Researcher: The target is a DsrE family protein from unclassified Holdemania: MKVIYHVDAMEAWAMALGNVRNMLDWLQHNQKDYEIEVLANGPAVRGYLPGILSDSLYVIMAQAKAEGVVFAACHNALRAQALDPKDLIEKTLVVPVGVIELAQKQQAGFAYIKP

The starting binder is a nanobody, numbered sequentially rather than by an antibody scheme: EVQLLESGGGLVQPGGSLRLSCAASGRTSDDYYIGWFRQAPGKGREFVATINTVTGRTYYGDSVKGRFTISRDNSKNTAYLQMNSLRAEDTAVYYCAAKLVPSGIFSSAEYYDYWGQGTQVTVSS

A model of the two together, with the target as the first chain:
């Protein structure tokens, strides 16, 4: 199963992370291999800063990373938010252009989900 | 770099049980998978089970689900495979394997970076 989540608003993080956790639970129950990415662009890249989201959301994110979920930030969005990639939480992938990442993943057979 | 030491193989009757152990040393990360593949004569390596060392999440091959249980002891960097209701078709060399880069691909041996030398499990009356 190949899935890319698109998070473009800060208020969507809670639902996005809950959906990822539910998907991982389903995949374990059904014993399926997967590729899951969460791509943030726009203001949502701020969710990758320490201390911005609630501790419980960062726990979900850390567990998802440990289970092979890729968390990616659009570099153009970081620049627009005046953020340095060095300040992001660990194990955050930075991609040059977020919409290109979304398009290429869908062409590679990833399902697109915008929570 | 990870070194894997498996043990617990042997000869067992159909319907019997056996417990394999895999001790990992030289670990450089807390978030990796450790598990087992098996290889019967004339066949490729088959995925058996894997466990995430941080979250405890487990995955099983279809042929062993419900009969085998993977568990871990984080204090000893050791994974255990409890094999119950053993059948002749479970006869194989069992290889411990570690996947250091987290991913959702569990059933493909090419995604596992380190391998033990294997332990023979034989199920015969």
């Amino acid at each position: 199963m190949k899935v890319i989540y698109h998070v473009d608003a800060m208020e969507a993080w809670a639902m996005a992370l809950g959906n990822v956790r539910n998907m991982l639970d389903w995949l374990q129950h059904n014993q399926k291999d997967y590729e899951i990415e969460v791509l943030a662009n726009g203001p949502a890249v701020r969710g990758y800063l320490p201390g911005i989201l609630s501790d419980s959301l960062y726990v979900i994110m850390a567990q998802a990373k440990a289970e092979g979920v890729v968390f990616a930030a659009c570099h153009n969005a970081l620049r627009a938010q005046a953020l340095d990639p060095k300040d992001l939480i660990e194990k955050t992938l930075v991609v040059p252009v977020g919409v290109i990442e979304l398009a290429q993943k869908q062409q590679a057979g990833f399902a697109y989900i915008k929570p | 770099e990870v070194q894997l030491l498996e043990s617990g193989g042997g000869l067992v009757q159909p319907g019997g049980s056996l417990r394999l152990s895999c001790a990992a040393s030289g670990r450089t990360s807390d978030d990796y998978y450790i598990g087992w593949f098996r290889q019967a004569p004339g066949k490729g390596r088959e995925f058996v089970a894997t466990i995430n060392t941080v979250t405890g999440r487990t995955y099983y091959g279809d042929s062993v689900k419900g009969r085998f249980t993977i568990s871990r002891d984080n204090s000893k960097n050791t994974a255990y495979l409890q094999m119950n209701s053993l059948r002749a078709e479970d006869t194989a060399v069992y290889y411990c394997a570690a996947k250091l880069v987290p991913s959702g691909i569990f059933s493909s041996a090419e995604y596992y970076d380190y391998w033990g030398q294997g332990t023979q499990v034989t199920v015969s009356s």

How does it sit?

Modeller: All structures and binding effects here are computed, not measured. The binder's CDR2 lies against target helix residues Q28, A66 and E67. CDR3 follows target D33 and Y34, pairing backbones with the latter, while CDR1's D31 forms a salt bridge with target K91.

Researcher: Binder I105, in CDR3, rests against target D33. How does I105->E affect the bound state?

Modeller: It is predicted to be destabilised. The glutamate lands near target E35, so repulsion probably contributes.

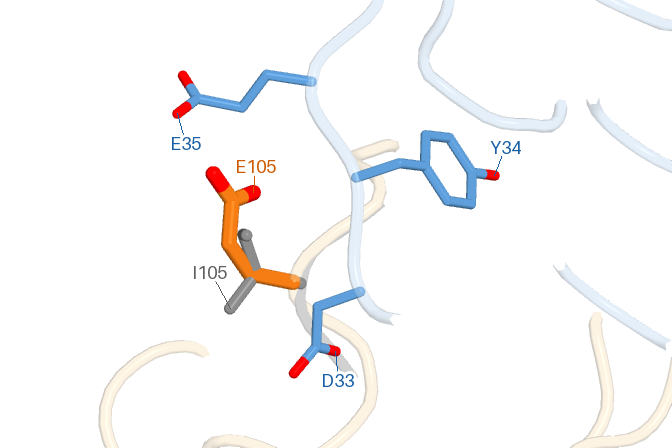
I105->E beside target D33, Y34 and E35, with the old side chain gray, the new orange and target residues blue. These views use one predicted model apiece and draw its polar contacts as dashes; a bond that most other predictions lack is treated as absent in the text.

Researcher: At the same position, how does I105->R rank against the parent sequence?

Modeller: It appears stronger in the prediction and is carried forward. Arginine forms a salt bridge with target E35, apparently outweighing the like charge of nearby target K2.

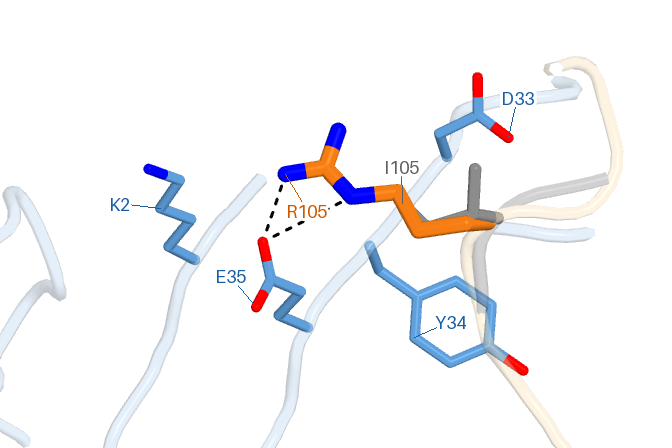
I105->R with target K2, D33, Y34 and E35.

Researcher: Binder Y59, in CDR2, lies against target Q28 and Q31, while CDR3's S103 grazes target Y34, E67 and G68. Is Y59->G with S103->T favourable?

Modeller: No, it is predicted to be unfavourable. Glycine only brushes Q31, and threonine remains peripheral. Losing the ring's packing is the likelier cause, though neither replacement is isolated.

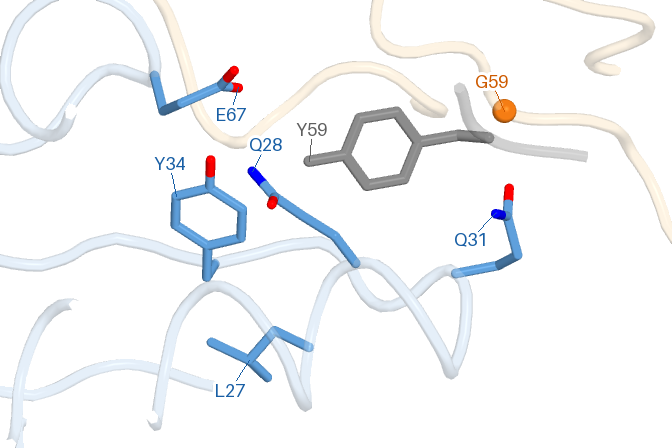
Y59->G with target Q28, Q31 and Y34.

Researcher: Binder G104, in CDR3, pairs its backbone with target Y34. What does G104->R do?

Modeller: The modelled complex is greatly destabilised, and no reliable pose emerges. Such close backbone pairing probably leaves little room for a side chain.

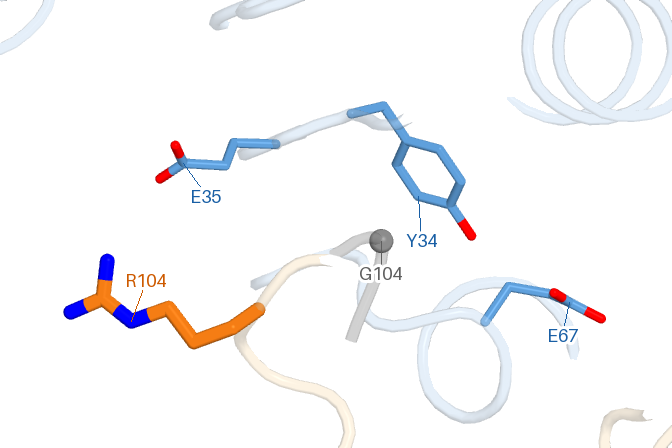
G104->R laid onto the earlier pose, with target Y34, E35 and E67.

Researcher: Also in CDR3, V101 has no lasting target contact and P102 rests on target A66. Where does V101->I with P102->V rank?

Modeller: Above the parent sequence in predicted binding, so both replacements stay. Both touch the target only lightly, around G68. Elsewhere, binder N52 gains a hydrogen bond to target E67 and binder D31 regains its salt bridge to target K91, although other polar contacts disappear. Removing proline may let the loop settle differently, but the credit belongs to the pair.

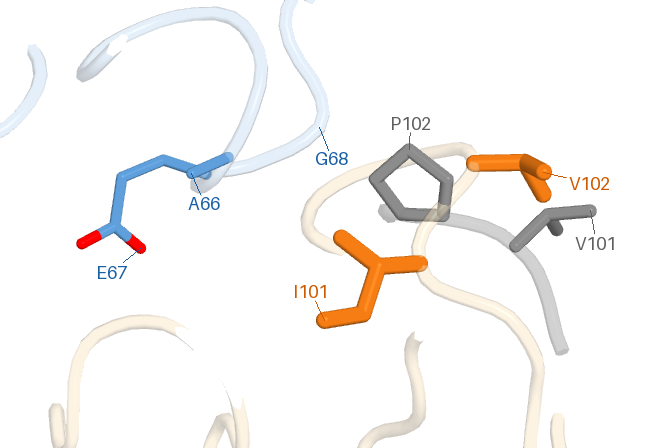
V101->I and P102->V, with the old binder laid onto the new pose beside target A66, E67 and G68.

Researcher: Binder T55, in CDR2, touches target A66 and hydrogen-bonds to target E67. Would T55->W help?

Modeller: No, the prediction is unfavourable. Tryptophan lies against target Q63 and A66, but that packing apparently cannot repay the lost hydrogen bond.

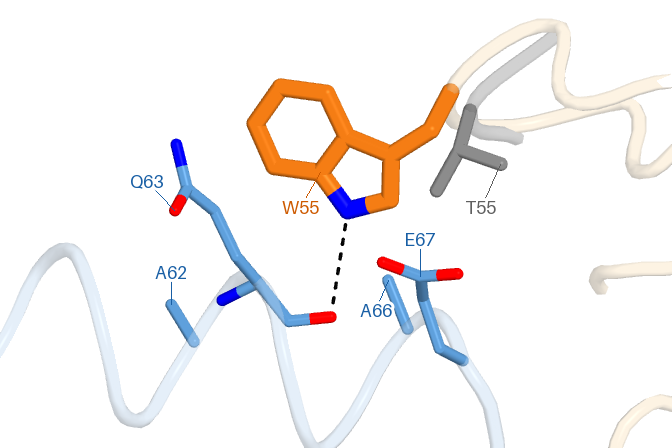
T55->W with target Q63, A66 and E67.

Researcher: CDR3's S107 hydrogen-bonds to target D33 through both backbone and side chain, while A109 has no lasting contact. What is the effect of S107->R with A109->P?

Modeller: The bound state is computed to be less stable. Arginine reaches target Q31's backbone, but the hydrogen bonds to D33 go and binder F106 leaves Q31. Proline makes no stable contact.

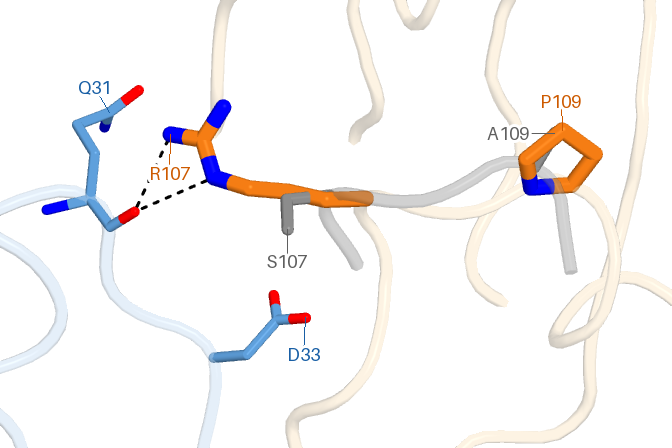
S107->R and A109->P with target Q31 and D33.

Researcher: Binder Y32, in CDR1, has no regular target contact. Which binds more strongly, Y32->F with S107->R or the parent sequence?

Modeller: The parent sequence, by prediction. Phenylalanine also stays clear. Arginine keeps the backbone bond to target D33 here, but the missing serine hydroxyl may matter.

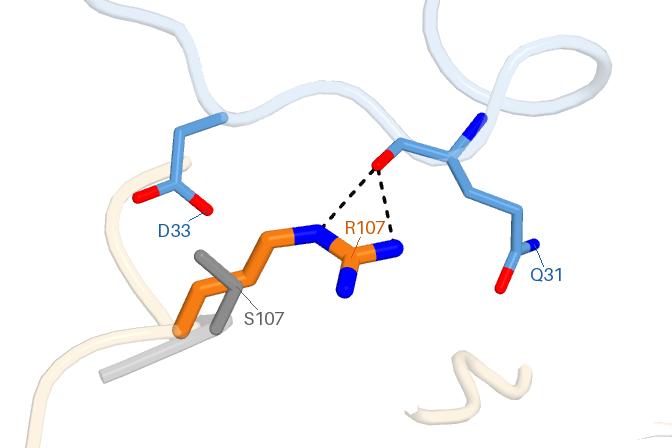
S107->R with target Q31 and D33.

Researcher: Is S107->R favourable alone?

Modeller: No, predicted binding weakens, so this replacement is enough to do harm. Arginine forms no salt bridge with target D33, and binder F106 loses packing on target Q31 and D33. A short hydrogen-bond donor seems to fit better than a long positive one.

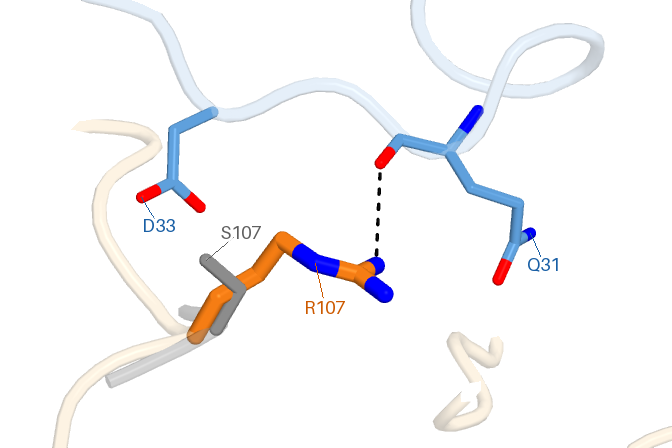
The single replacement S107->R with target Q31 and D33.

Researcher: Binder R105 pairs with target E35, and CDR3's Y111 hydrogen-bonds to target D33. How do R105->E and Y111->A together affect the complex?

Modeller: Its predicted stability is about the same, and the parent sequence stays. Alanine loses the bond and glutamate faces E35's like charge, though it gains backbone pairing with target Y34. The contacts don't fully explain this tolerance, but charge at 105 is evidently not decisive in every setting.

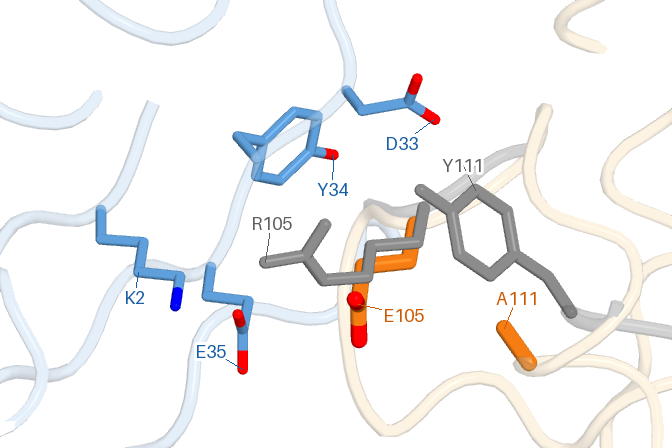
R105->E and Y111->A with target K2, D33, Y34 and E35.

Researcher: CDR1's S29 has no lasting target contact. How does S29->L with S107->R compare?

Modeller: The parent sequence is expected to bind more strongly. Leucine adds no contact, while arginine again gives up serine's side-chain bond to target D33, the probable cause.

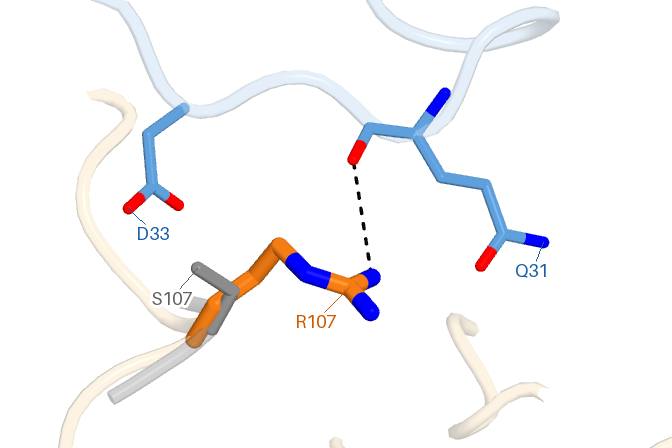
S107->R beside target Q31 and D33.

Researcher: Binder Y33, in CDR1, skims target Y34 and E67. Is Y33->W favourable alongside S107->L, at the serine that bonds to target D33?

Modeller: No, it is strongly unfavourable in the prediction. Tryptophan still only skims the surface. Leucine touches target K32 and D33 without hydrogen bonding, and binder F106 loses packing. That fits a need for serine's hydroxyl, though tryptophan may share the blame.

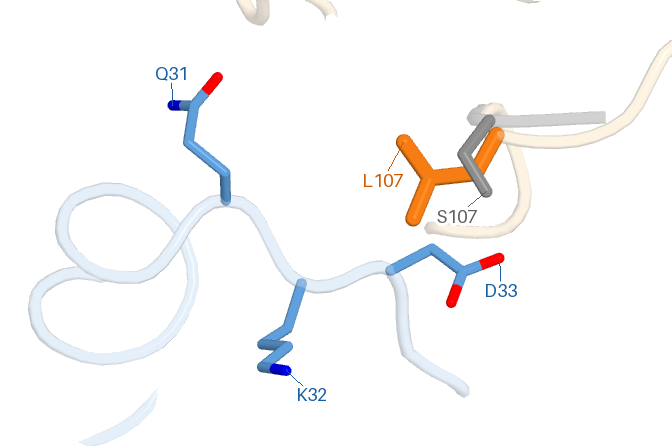
S107->L with target Q31, K32 and D33.

Researcher: CDR2's R57 hydrogen-bonds to target Q28 and forms a salt bridge with target E67. What does R57->E do to the bound state?

Modeller: It is predicted to be severely destabilised, with no dependable pose. A negative charge between target D25 and E67 would probably be repelled.

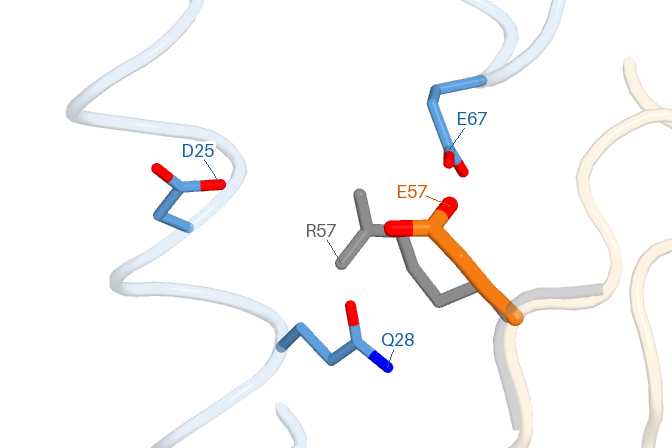
R57->E laid onto the earlier pose, with target D25, Q28 and E67.

Researcher: Take the binder arginines that pair with target E67 and E35. How does R57->K with R105->Y rank?

Modeller: Below the parent sequence in modelled binding. Lysine bridges target D25 and E67, and tyrosine hydrogen-bonds to E35. However, the bond to target Q28 goes, as do those from binder N52 and T55 to E67. Keeping the charge may not preserve the network, but either replacement could be responsible.

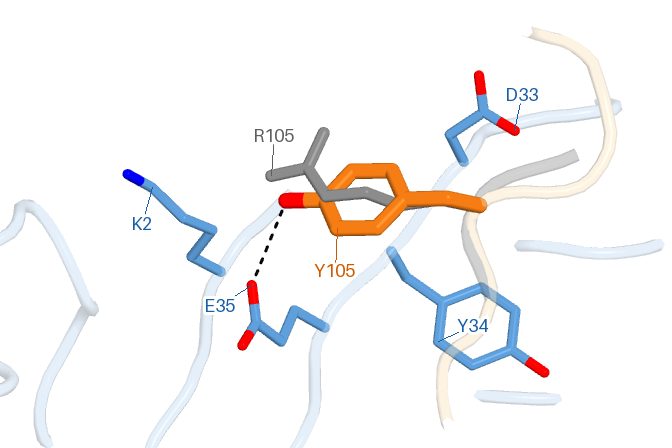
R105->Y with target K2, D33, Y34 and E35.

Researcher: Binder Y59 covers target Q28 and Q31, and binder G104 pairs with target Y34. Is Y59->F with G104->N favourable?

Modeller: No, predicted binding is much weaker. Phenylalanine preserves the ring's packing, whereas asparagine bonds to target G68's backbone and loses the Y34 pairing. Suspicion falls mainly on replacing glycine.

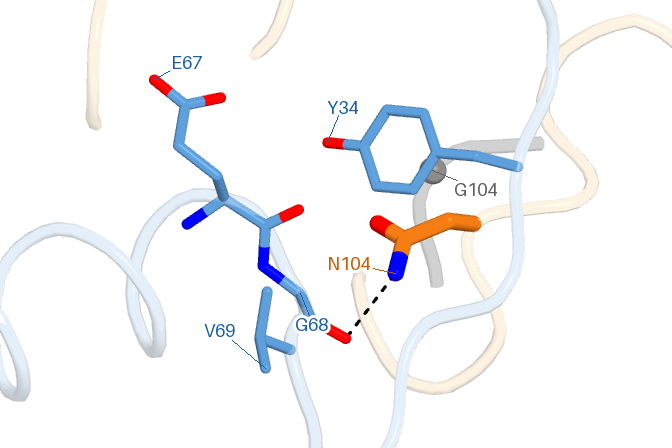
G104->N with target Y34, E67 and G68.

Researcher: Binder I34, in CDR1, has no lasting target contact. What is the impact of I34->V?

Modeller: The computed bound state is essentially unaltered, so isoleucine stays. Valine also sits away from the target, which probably explains it.

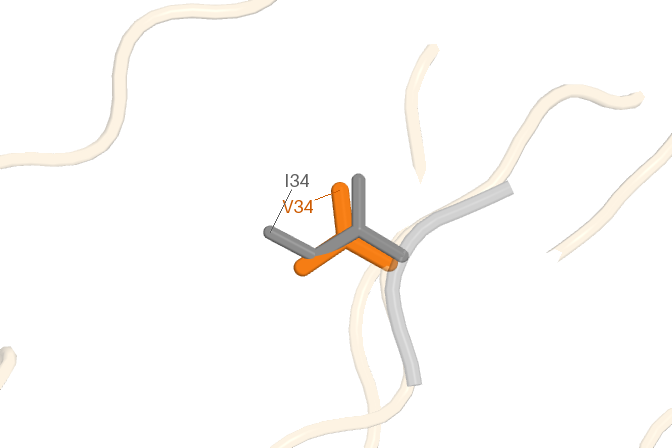
I34->V, with no target residue close enough to draw.

Researcher: Returning to the binder arginines at target E67 and E35, how does R57->Q with R105->V rank?

Modeller: The predictions look about equivalent, and the parent sequence stays. Glutamine just grazes target Q28, and binder N52 and T55 again lose their E67 bonds. Valine lies against target D33 and E35 and pairs backbones with target Y34. That pairing might compensate, but the contacts don't explain why this design fares better than the lysine and tyrosine one.

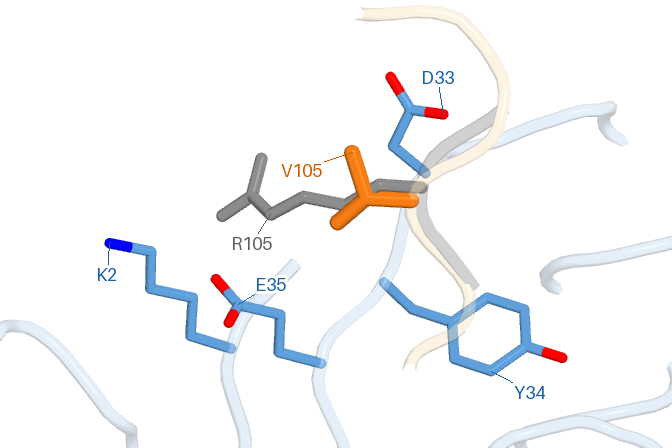
R105->V with target K2, D33, Y34 and E35.

Researcher: CDR2's N52 hydrogen-bonds to target E67 and the backbone of target A66. Is N52->G favourable?

Modeller: No, the predicted loss is large. Glycine makes no lasting contact, binder T55 loses its E67 bond, and binder D31 parts from target K91. Asparagine probably positions its neighbours as well as bonding directly.

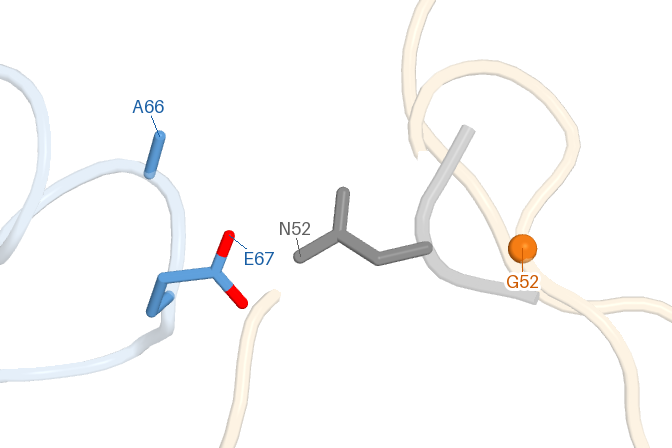
N52->G with target A66 and E67.

Researcher: Which design is best overall?

Modeller: The one carrying I105->R, V101->I and P102->V. It has a confidently modelled interface and is predicted to bind far better than the start.

Its sequence is: EVQLLESGGGLVQPGGSLRLSCAASGRTSDDYYIGWFRQAPGKGREFVATINTVTGRTYYGDSVKGRFTISRDNSKNTAYLQMNSLRAEDTAVYYCAAKLIVSGRFSSAEYYDYWGQGTQVTVSS

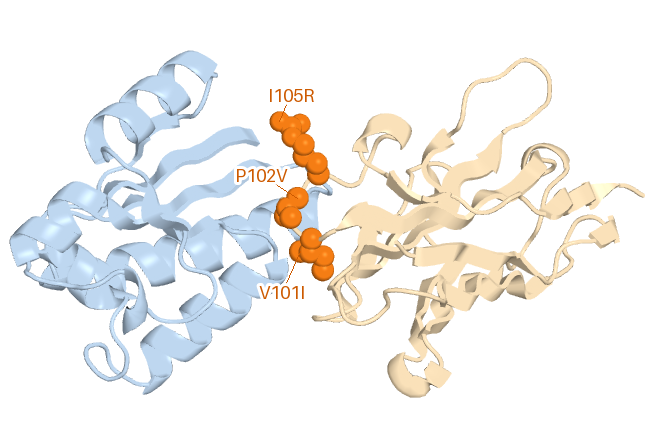
The final complex, with the target pale blue, the binder pale orange and side chains that differ from the start as orange spheres.

Researcher: What does this target want from a binder?

Modeller: Against the target's A66 and E67, the predictions favour compact hydrogen-bonding side chains, binder N52 and T55. Along target D33 and Y34, they favour glycine at binder 104 for backbone pairing and serine at 107. They also appear to favour an aromatic ring at 59 over target Q28 and Q31, and isoleucine with valine at 101 and 102.

Arginine suits binder 57 and 105, opposite target E67 and E35, although a design lacking both salt bridges is predicted to hold its own. The predictions argue against negative charge at 57, a side chain at 104, losing the one at 52, and bulky replacements at 55 or 107.